Q: One leucine stands out at the site I'm asking about: a greasy side chain on a strand, with arginines and a glutamine close by. The target is the DUF2470 domain-containing protein from Sinimarinibacterium flocculans, and the binder is a small helical protein.
Target sequence: MNTRAGDASGASIEELCAALCTRWGAGHTPATTSTGGLQLRTPDQGLIDVQVHGDELALSAAHWPTVNEHGFKRSFSRTLTARVNATRDVDVIARDLERRLLRPYATALQEARRQAAEYRRLIADICAVLDRVGLDAADRHVLGRRLQAHKPHGALDHNGTRLPTTSVTTVAVREDDSAVGAVEVRGLSLAEVEAVHGFVSELTARRRPVLRLAS
Starting binder sequence: SGVHRFYFEVFIDALRNEGVDPAVLDQLRRMFEELMRRTGGRPTYEEFKRLMERLYEIVKKYFIRRGDPDVDQLIEQLKALVDKLLDNVKKALQ

Here is the predicted structure of the unmutated complex.
């Protein structure tokens, strides 16, 4: 079948998108945005935006996982685009896009979802650690890639003496999605300063890196 | 007095870690120190709240002019930071 791909007519472009989805097979369907823009659905719930510029179609991967939890927000998007001449034979366009766009998108989307799941676990682990040490959500905040938690004053003992406190705790998510923490402790006696240094020396003597939360 | 300075320093540290221009941080610090001087180190909650709202607007404008791709997210986080710091100061002063 030598059907020329669409011209400036909207109906012609919709017919081309349907024909491409037929060639690609099950799970590929035409779609529209809320504003009437053209999209293509993929079997793994991906979306591809379709824009028409004269005789050229510009297609771009449009759906990527996002994490928005505990004050952290991150999109795992990639730039993945292809341009084709819409006047070419539809079978040729379909094979070209499968190689240049669909297969790379499926692979990248799977990897992005893996990365998003790992990031979600990391954030949950960070928050669980803070919860276990009594630094709940009211005492913490996120800006950029950093979470900070605060306790300005230690509790009072039964004699009214102020106990030491972890006055500021910071956890940063690095670009490699590892977590690095810092803790400021205030109100230590001299003996307690020595004890804290001894504990840190013990940690370093184990010759383990700071535990990376679920990579 | 100590509570106001503690949470102001938390605010400054968060901004520094986000790469805010040192000149902007210096401006914010001068505004805080003037409030502390004027109030003898004991601002009311309302005086501190008014200062933090002014600091928020300065930093918000700075993020917008810097043109970050995620500026709307940063502004949401900045607002949440200021609100939490104010809540913590209010509780500490009651």
């Amino acid at each position: 079948m030598n059907t020329r791909a669409g011209d400036a007519s909207g109906a012609s472009i919709e017919e081309l998108c349907a024909a491409l989805c037929t060639r690609w097979g099950a799970g590929h369907t035409p779609a529209t945005t809320s504003t009437g823009g053209l999209q293509l659905r993929t079997p793994d719930q991906g979306l591809i935006d379709v824009q028409v510029h004269g005789d050229e179609l510009a297609l771009s991967a449009a759906h990527w996982p996002t994490v928005n939890e505990h004050g952290f927000k991150r999109s795992f998007s990639r730039t993945l685009t292809a341009r084709v001449n819409a006047t070419r034979d539809v079978d040729v366009i379909a094979r070209d896009l499968e190689r240049r766009l669909l297969r790379p998108y499926a692979t990248a989307l799977q990897e992005a979802r893996r990365q998003a799941a790992e990031y979600r676990r990391l954030i949950a682990d960070i928050c669980a650690v803070l919860d276990r040490v009594g630094l709940d959500a009211a005492d913490r905040h996120v800006l950029g890639r950093r979470l900070q938690a605060h306790k300005p004053h230690g509790a009072l003992d039964h004699n009214g003496t102020r106990l030491p406190t972890t006055s500021v705790t910071t956890v940063a998510v690095r670009e490699d999605d590892s977590a690095v923490g810092a803790v400021e402790v205030r109100g230590l006696s001299l003996a307690e300063v020595e004890a804290v240094h001894g504990f840190v020396s013990e940690l370093t003597a184990r010759r383990r890196p700071v535990l990376r939360l679920a990579s | 007095s100590g509570v106001h300075r503690f949470y102001f320093e938390v605010f400054i540290d968060a901004l520094r870690n986000e790469g805010v221009d040192p000149a902007v941080l210096d401006q914010l610090r001068r505004m805080f120190e003037e409030l502390m001087r004027r109030t003898g180190g004991r601002p009311t909650y309302e005086e501190f709240k008014r200062l933090m709202e002014r600091l928020y607007e300065i930093v918000k404008k700075y993020f917008i002019r810097r043109g970050d791709p995620d500026v709307d997210q940063l502004i949401e986080q900045l607002k949440a930071l200021v609100d939490k710091l104010l809540d913590n100061v209010k509780k500490a002063l009651q």
That leucine is the target's Leu143. What faces it, and how far can I trust the answers?

A: In the starting model, the binder's first and fourth helices lie over the strand holding Leu143, with Glu18 and Gln77 resting against it. Structures and effects alike are computed from modelled interfaces, not measured in the laboratory, so whether any design really binds is unknown.

Q: Take F6Y and A14V, both on helix 1. Does the double variant bind the target more or less avidly than the starting template?

A: Far more avidly, by prediction, so both edits enter the template. Phe6 lay against the target's His150, Pro152, Ser167, Val168 and Arg186. Tyr6 keeps only Pro152 of these but hydrogen-bonds to the backbone of Lys151. Residue 14 goes from slight contact to resting on Leu143 and Gln148, probably because valine offers more greasy surface than alanine. The model doesn't say which edit matters more.

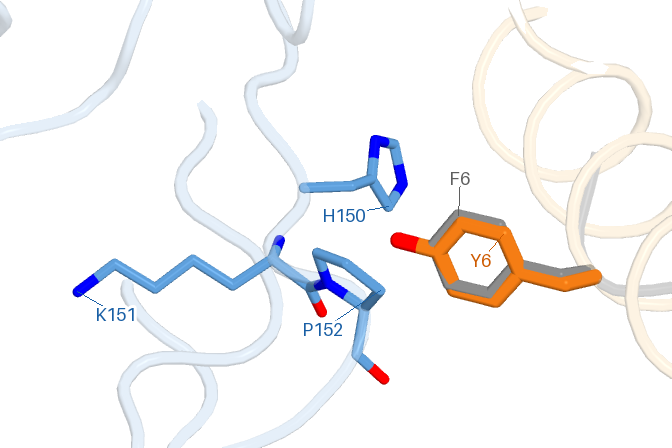
F6Y beside the target's His150, Lys151 and Pro152, with the old side chain in gray, the new one in orange and the target's residues in blue. Each close-up shows one of several predicted models, with close polar atoms joined by dashes; the description keeps to bonds found in a majority of the models.

Q: Next, V10R, one helical turn before Val14. Does the binder become less sticky toward the target?

A: Yes, it is predicted to be less sticky, and the template keeps Val10. That valine nestles against the target's His141 and His150. Arg10 stays on His150 and adds a hydrogen bond to it, but leaves His141. A likely reason is that a charged chain replaces a greasy one where greasy contact counts.

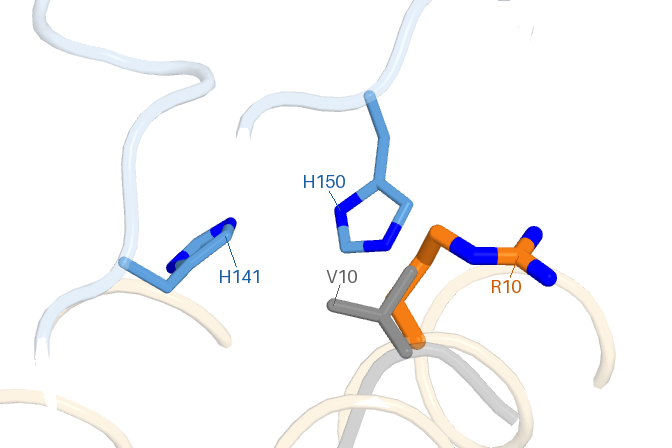
V10R beside the target's His141 and His150.

Q: Suppose I introduce V10R again, now together with V14F. What happens to binding?

A: Binding is predicted to fall sharply, and the template is unchanged. Val10 touches His141 and His150, and Val14 touches Leu143 and Gln148. The model finds no placement of the edited binder it can trust, so the new contacts can't be read. V10R alone costs less, which hints that phenylalanine is too bulky at 14.

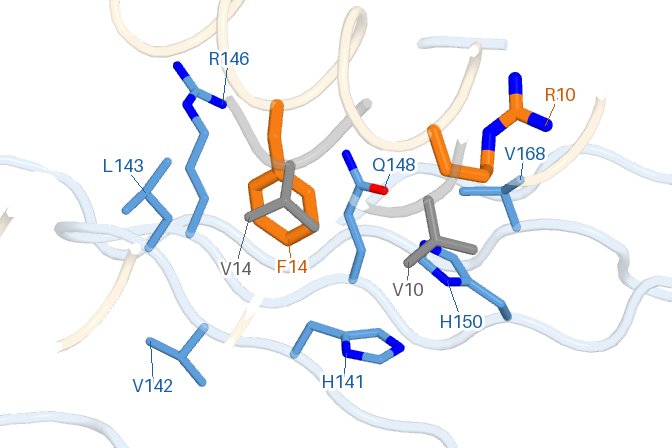
V10R and V14F with the target's His141, Val142, Leu143, Arg146, Gln148, His150 and Val168.

Q: Moving to helix 4, do K84N and L85G together favour binding or disfavour it?

A: They disfavour it, according to the prediction, and neither is kept. Lys84 hydrogen-bonds to the backbone of the target's Ala137 and Arg140 and lies along Ala138 and His141, which Leu85 also touches. Asn84 and Gly85 hold none of this steadily, and Tyr6 loses its bond to Lys151. Both new side chains are smaller and may simply not reach, but the pair can't be separated.

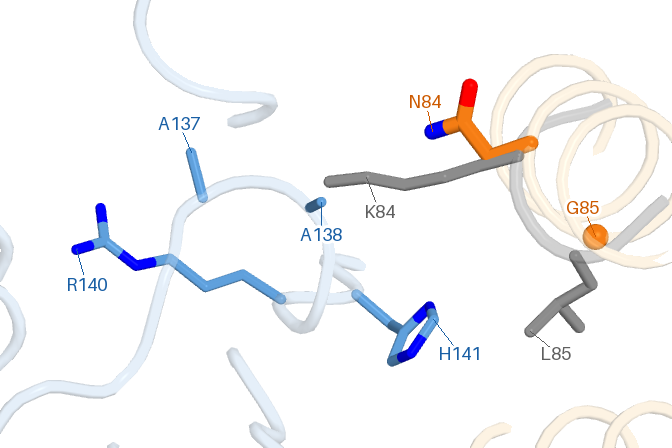
K84N and L85G near the target's Ala137, Ala138, Arg140 and His141.

Q: What about E18G, on helix 1? Does this design bind more or less avidly than the template?

A: About equally avidly, as modelled, so the template keeps Glu18. Glutamate rests on Leu143 and forms a salt bridge with the target's Arg146, while glycine has only slight contact with either. The contacts alone would suggest a loss, and they don't explain why none is predicted.

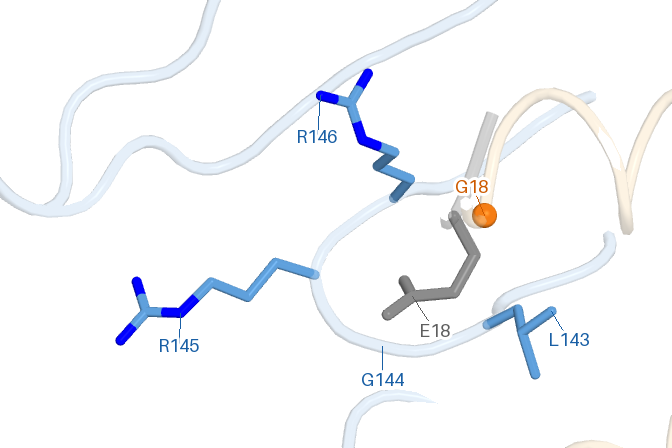
E18G with the target's Leu143, Gly144, Arg145 and Arg146.

Q: With D13S, on the same helix, does the binder become less sticky?

A: No, it is predicted to become stickier, and S13 joins F6Y and A14V in the template. Asp13 makes only slight contact with the target's Gln148 and His150. Ser13 hydrogen-bonds to Gln148, and nearby Asn17 now rests on Arg146. A small, uncharged polar group seems to suit this spot.

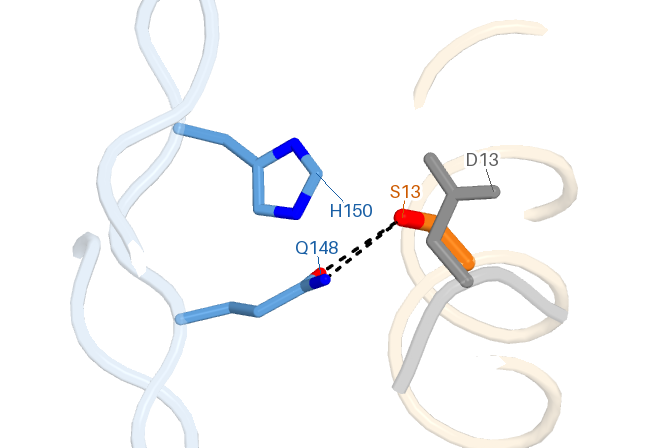
D13S beside the target's Gln148 and His150.

Q: Suppose I introduce Q77E and N88Y, both on helix 4. What happens to binding?

A: A large predicted decrease, so neither is adopted. Gln77 hydrogen-bonds to the backbone of the target's Gly71 and Gly144 and lies against Lys73 and Leu143. Glu77 keeps only the bond to Gly144. Asn88 gives up its bond to the backbone of Ala138, and Tyr88 rests on that alanine instead. Contacts from Asn17, Glu18 and Phe63 vanish too. Exchanging a neutral amide for a charged group may be part of the cost, though the edits came together.

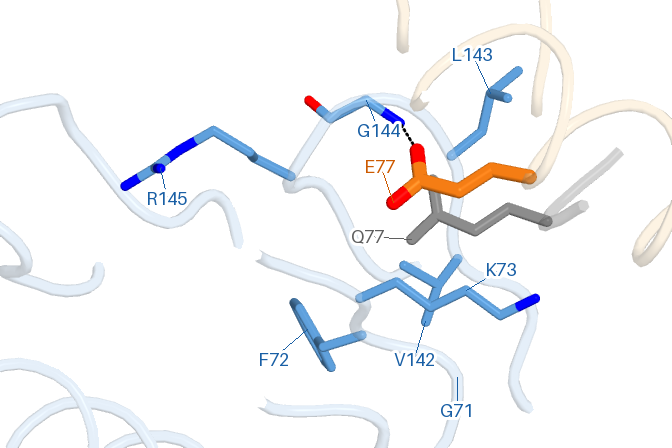
Q77E among the target's Gly71, Phe72, Lys73, Val142, Leu143, Gly144 and Arg145.

Q: Do V10R and V14A, back on helix 1, favour binding or disfavour it?

A: They strongly disfavour it in the prediction, and both valines stay. Arg10 keeps His150 and gains a hydrogen bond to the backbone of the target's Asp139, but loses His141. Val14 touches His141, Leu143 and Gln148, while Ala14 reaches only His141. Alanine's smaller greasy surface probably adds to the harm, though this pair alone can't prove it.

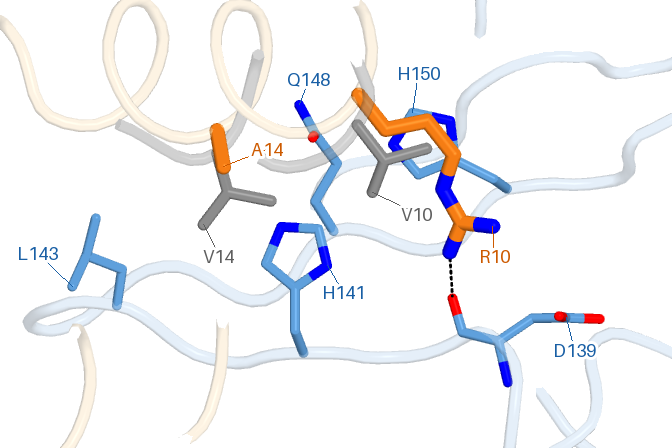
V10R and V14A with the target's Asp139, His141, Leu143, Gln148 and His150.

Q: Now Q73M and L81N, both on helix 4. Is this design a more or less avid binder than the template?

A: More avid, by prediction, and both edits are carried forward. Gln73 lies on the target's Lys73 and Arg74 and hydrogen-bonds to the backbone of Ser75; Met73 rests on all three without that bond. Leu81 only leans on His141, whereas Asn81 also hydrogen-bonds to it and to the backbone of Val142. Asparagine's polarity plausibly helps, but the gain belongs to the pair.

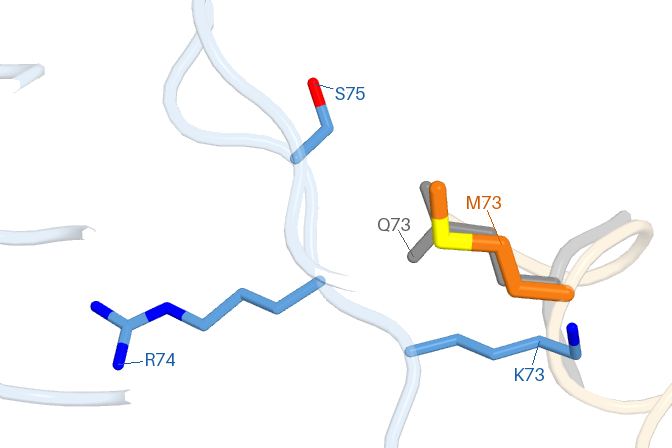
Q73M with the target's Lys73, Arg74 and Ser75.

Q: With N17Q and E18M on helix 1, does the binder become less sticky?

A: Yes, less sticky, as predicted, and the template stands. Asn17 uses its own backbone to hydrogen-bond to Arg146. Gln17 loses that bond but gains one to Gln148, still touching both residues. Met18 stays on Leu143 and reaches Gly144, but can't form the salt bridge to Arg146. Losing that charge pairing may matter, yet E18G lost it at no clear cost, so the contacts don't settle the cause.

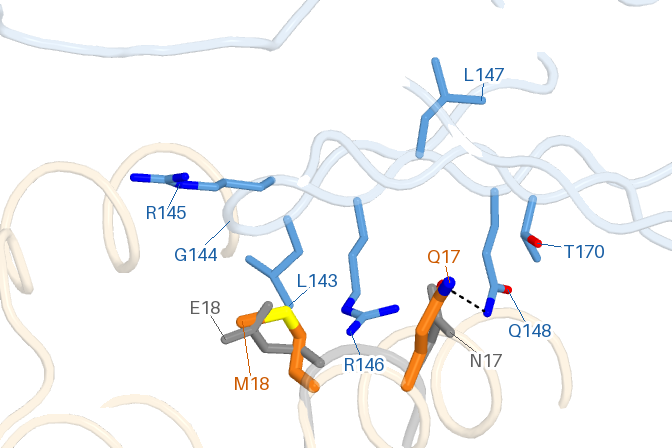
N17Q and E18M with the target's Leu143, Gly144, Arg145, Arg146, Leu147, Gln148 and Thr170.

Q: Suppose I introduce K84A and N88H near the end of helix 4. What happens to binding?

A: Binding is expected to decrease, so Lys84 and Asn88 remain. Ala84 loses the lysine's bonds to the backbone of Ala137 and Arg140 and its contact with Ala138 and His141. His88 keeps the bond to the backbone of Ala138 and adds one to Asp139. The short alanine probably costs more than the histidine returns, but the two weren't tried apart.

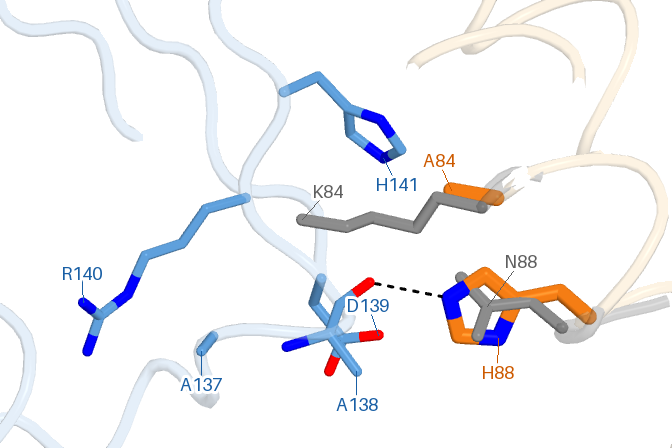
K84A and N88H near the target's Ala137, Ala138, Asp139, Arg140 and His141.

Q: Do F63M, on helix 3, and L74G, on helix 4, favour binding?

A: No, they are predicted to disfavour it, and the template keeps the originals. Phe63 and Leu74 both press on Leu143, and their replacements graze it at most. Asn81 also loses its hydrogen bond to His141. Less greasy surface against Leu143 is the likely reason, with the share of each edit unknown.

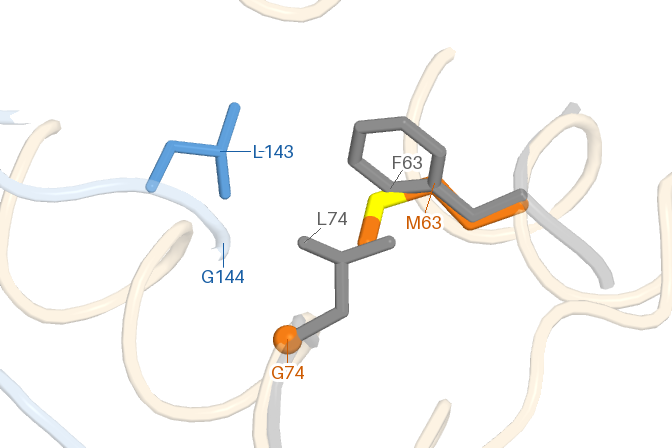
F63M and L74G beside the target's Leu143 and Gly144.

Q: And L15F on helix 1 with N88Q on helix 4: more or less avid than the template?

A: Far less avid, the prediction says, and neither is kept. Yet Phe15 lies on Leu143, which Leu15 hardly reached, and Gln88 retains Asn88's bond to the backbone of Ala138. The contacts don't explain the drop.

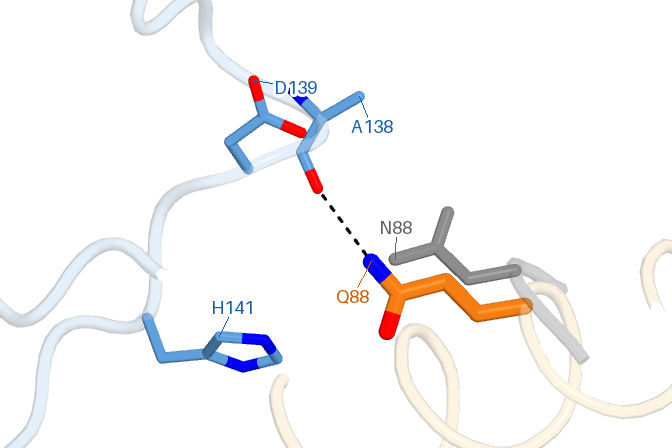
N88Q near the target's Ala138, Asp139 and His141.

Q: With Q77I and N81F on helix 4, does the binder become less sticky?

A: Yes, much less sticky by prediction, and the template is untouched. Ile77 still rests on Lys73 and Leu143 and adds Val142, but loses the bonds to the backbone of Gly71 and Gly144. Phe81 stays on His141 without asparagine's hydrogen bonds to it and to the backbone of Val142. Greasy side chains can't replace those bonds, which probably explains much of the fall.

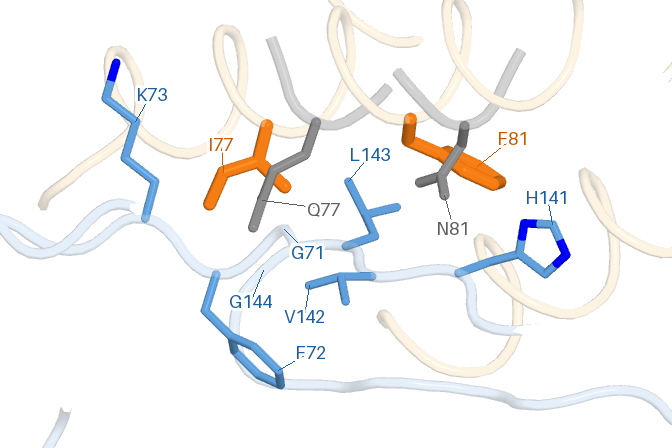
Q77I and N81F with the target's Gly71, Phe72, Lys73, His141, Val142, Leu143 and Gly144.

Q: Suppose I introduce E76L and L78Y, on helix 4 too. What happens to binding?

A: It is predicted to decrease, and the template stays as it was. Glu76 forms a salt bridge with the target's Lys73; Leu76 still touches that lysine but has no charge to pair with it. Residue 78 makes only slight contact with Leu143 either way. The lost salt bridge is the likelier cause, though the edits came together.

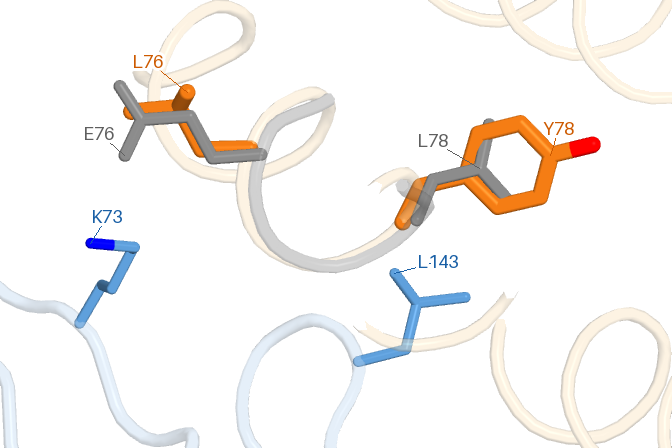
E76L and L78Y near the target's Lys73 and Leu143.

Q: Which design stands as the overall best, then?

A: The template carrying F6Y, D13S, A14V, Q73M and L81N, predicted to bind far better than the start.
Final binder sequence: SGVHRYYFEVFISVLRNEGVDPAVLDQLRRMFEELMRRTGGRPTYEEFKRLMERLYEIVKKYFIRRGDPDVDMLIEQLKANVDKLLDNVKKALQ

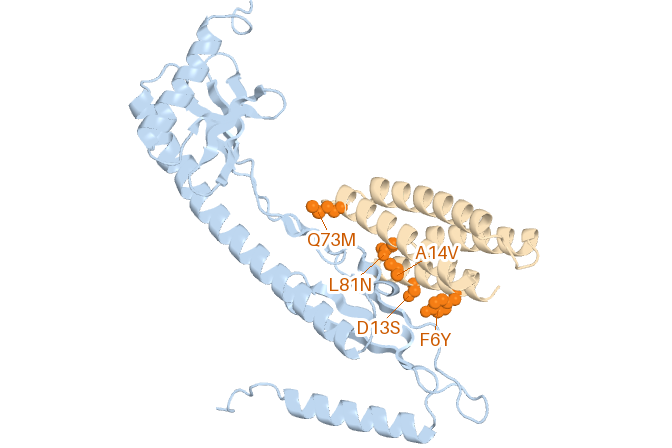
The whole final complex, with the target in pale blue, the binder in pale orange and the side chains that differ from the start as orange spheres.

Q: What does this target want from a binder?

A: The predictions favor greasy side chains around Leu143 and His141: valine at 10 and 14, with Phe63 and Leu74 in support. Arginine at 10 lowers the prediction alone and in both pairs; at 14, phenylalanine and alanine were tried only beside it. Around this core, they favor polar groups that reach the target's backbone: Gln77 to Gly71 and Gly144, Asn81 to Val142, Lys84 to Ala137 and Arg140, and probably Tyr6 to Lys151. Every replacement of Gln77 or Lys84 did worse, though always in a pair. Serine at 13 is the clearest gain, since it was tested alone. Met73 arrived with Asn81, so its own value is open. Glu76 suits Lys73 by charge, while Glu18 looks dispensable. Asn88 is best left alone for now, as every design changing it fell, always with a partner edit. The things to avoid are a charge at position 10 and trading away hydrogen bonds to the target's backbone for greasy contact alone.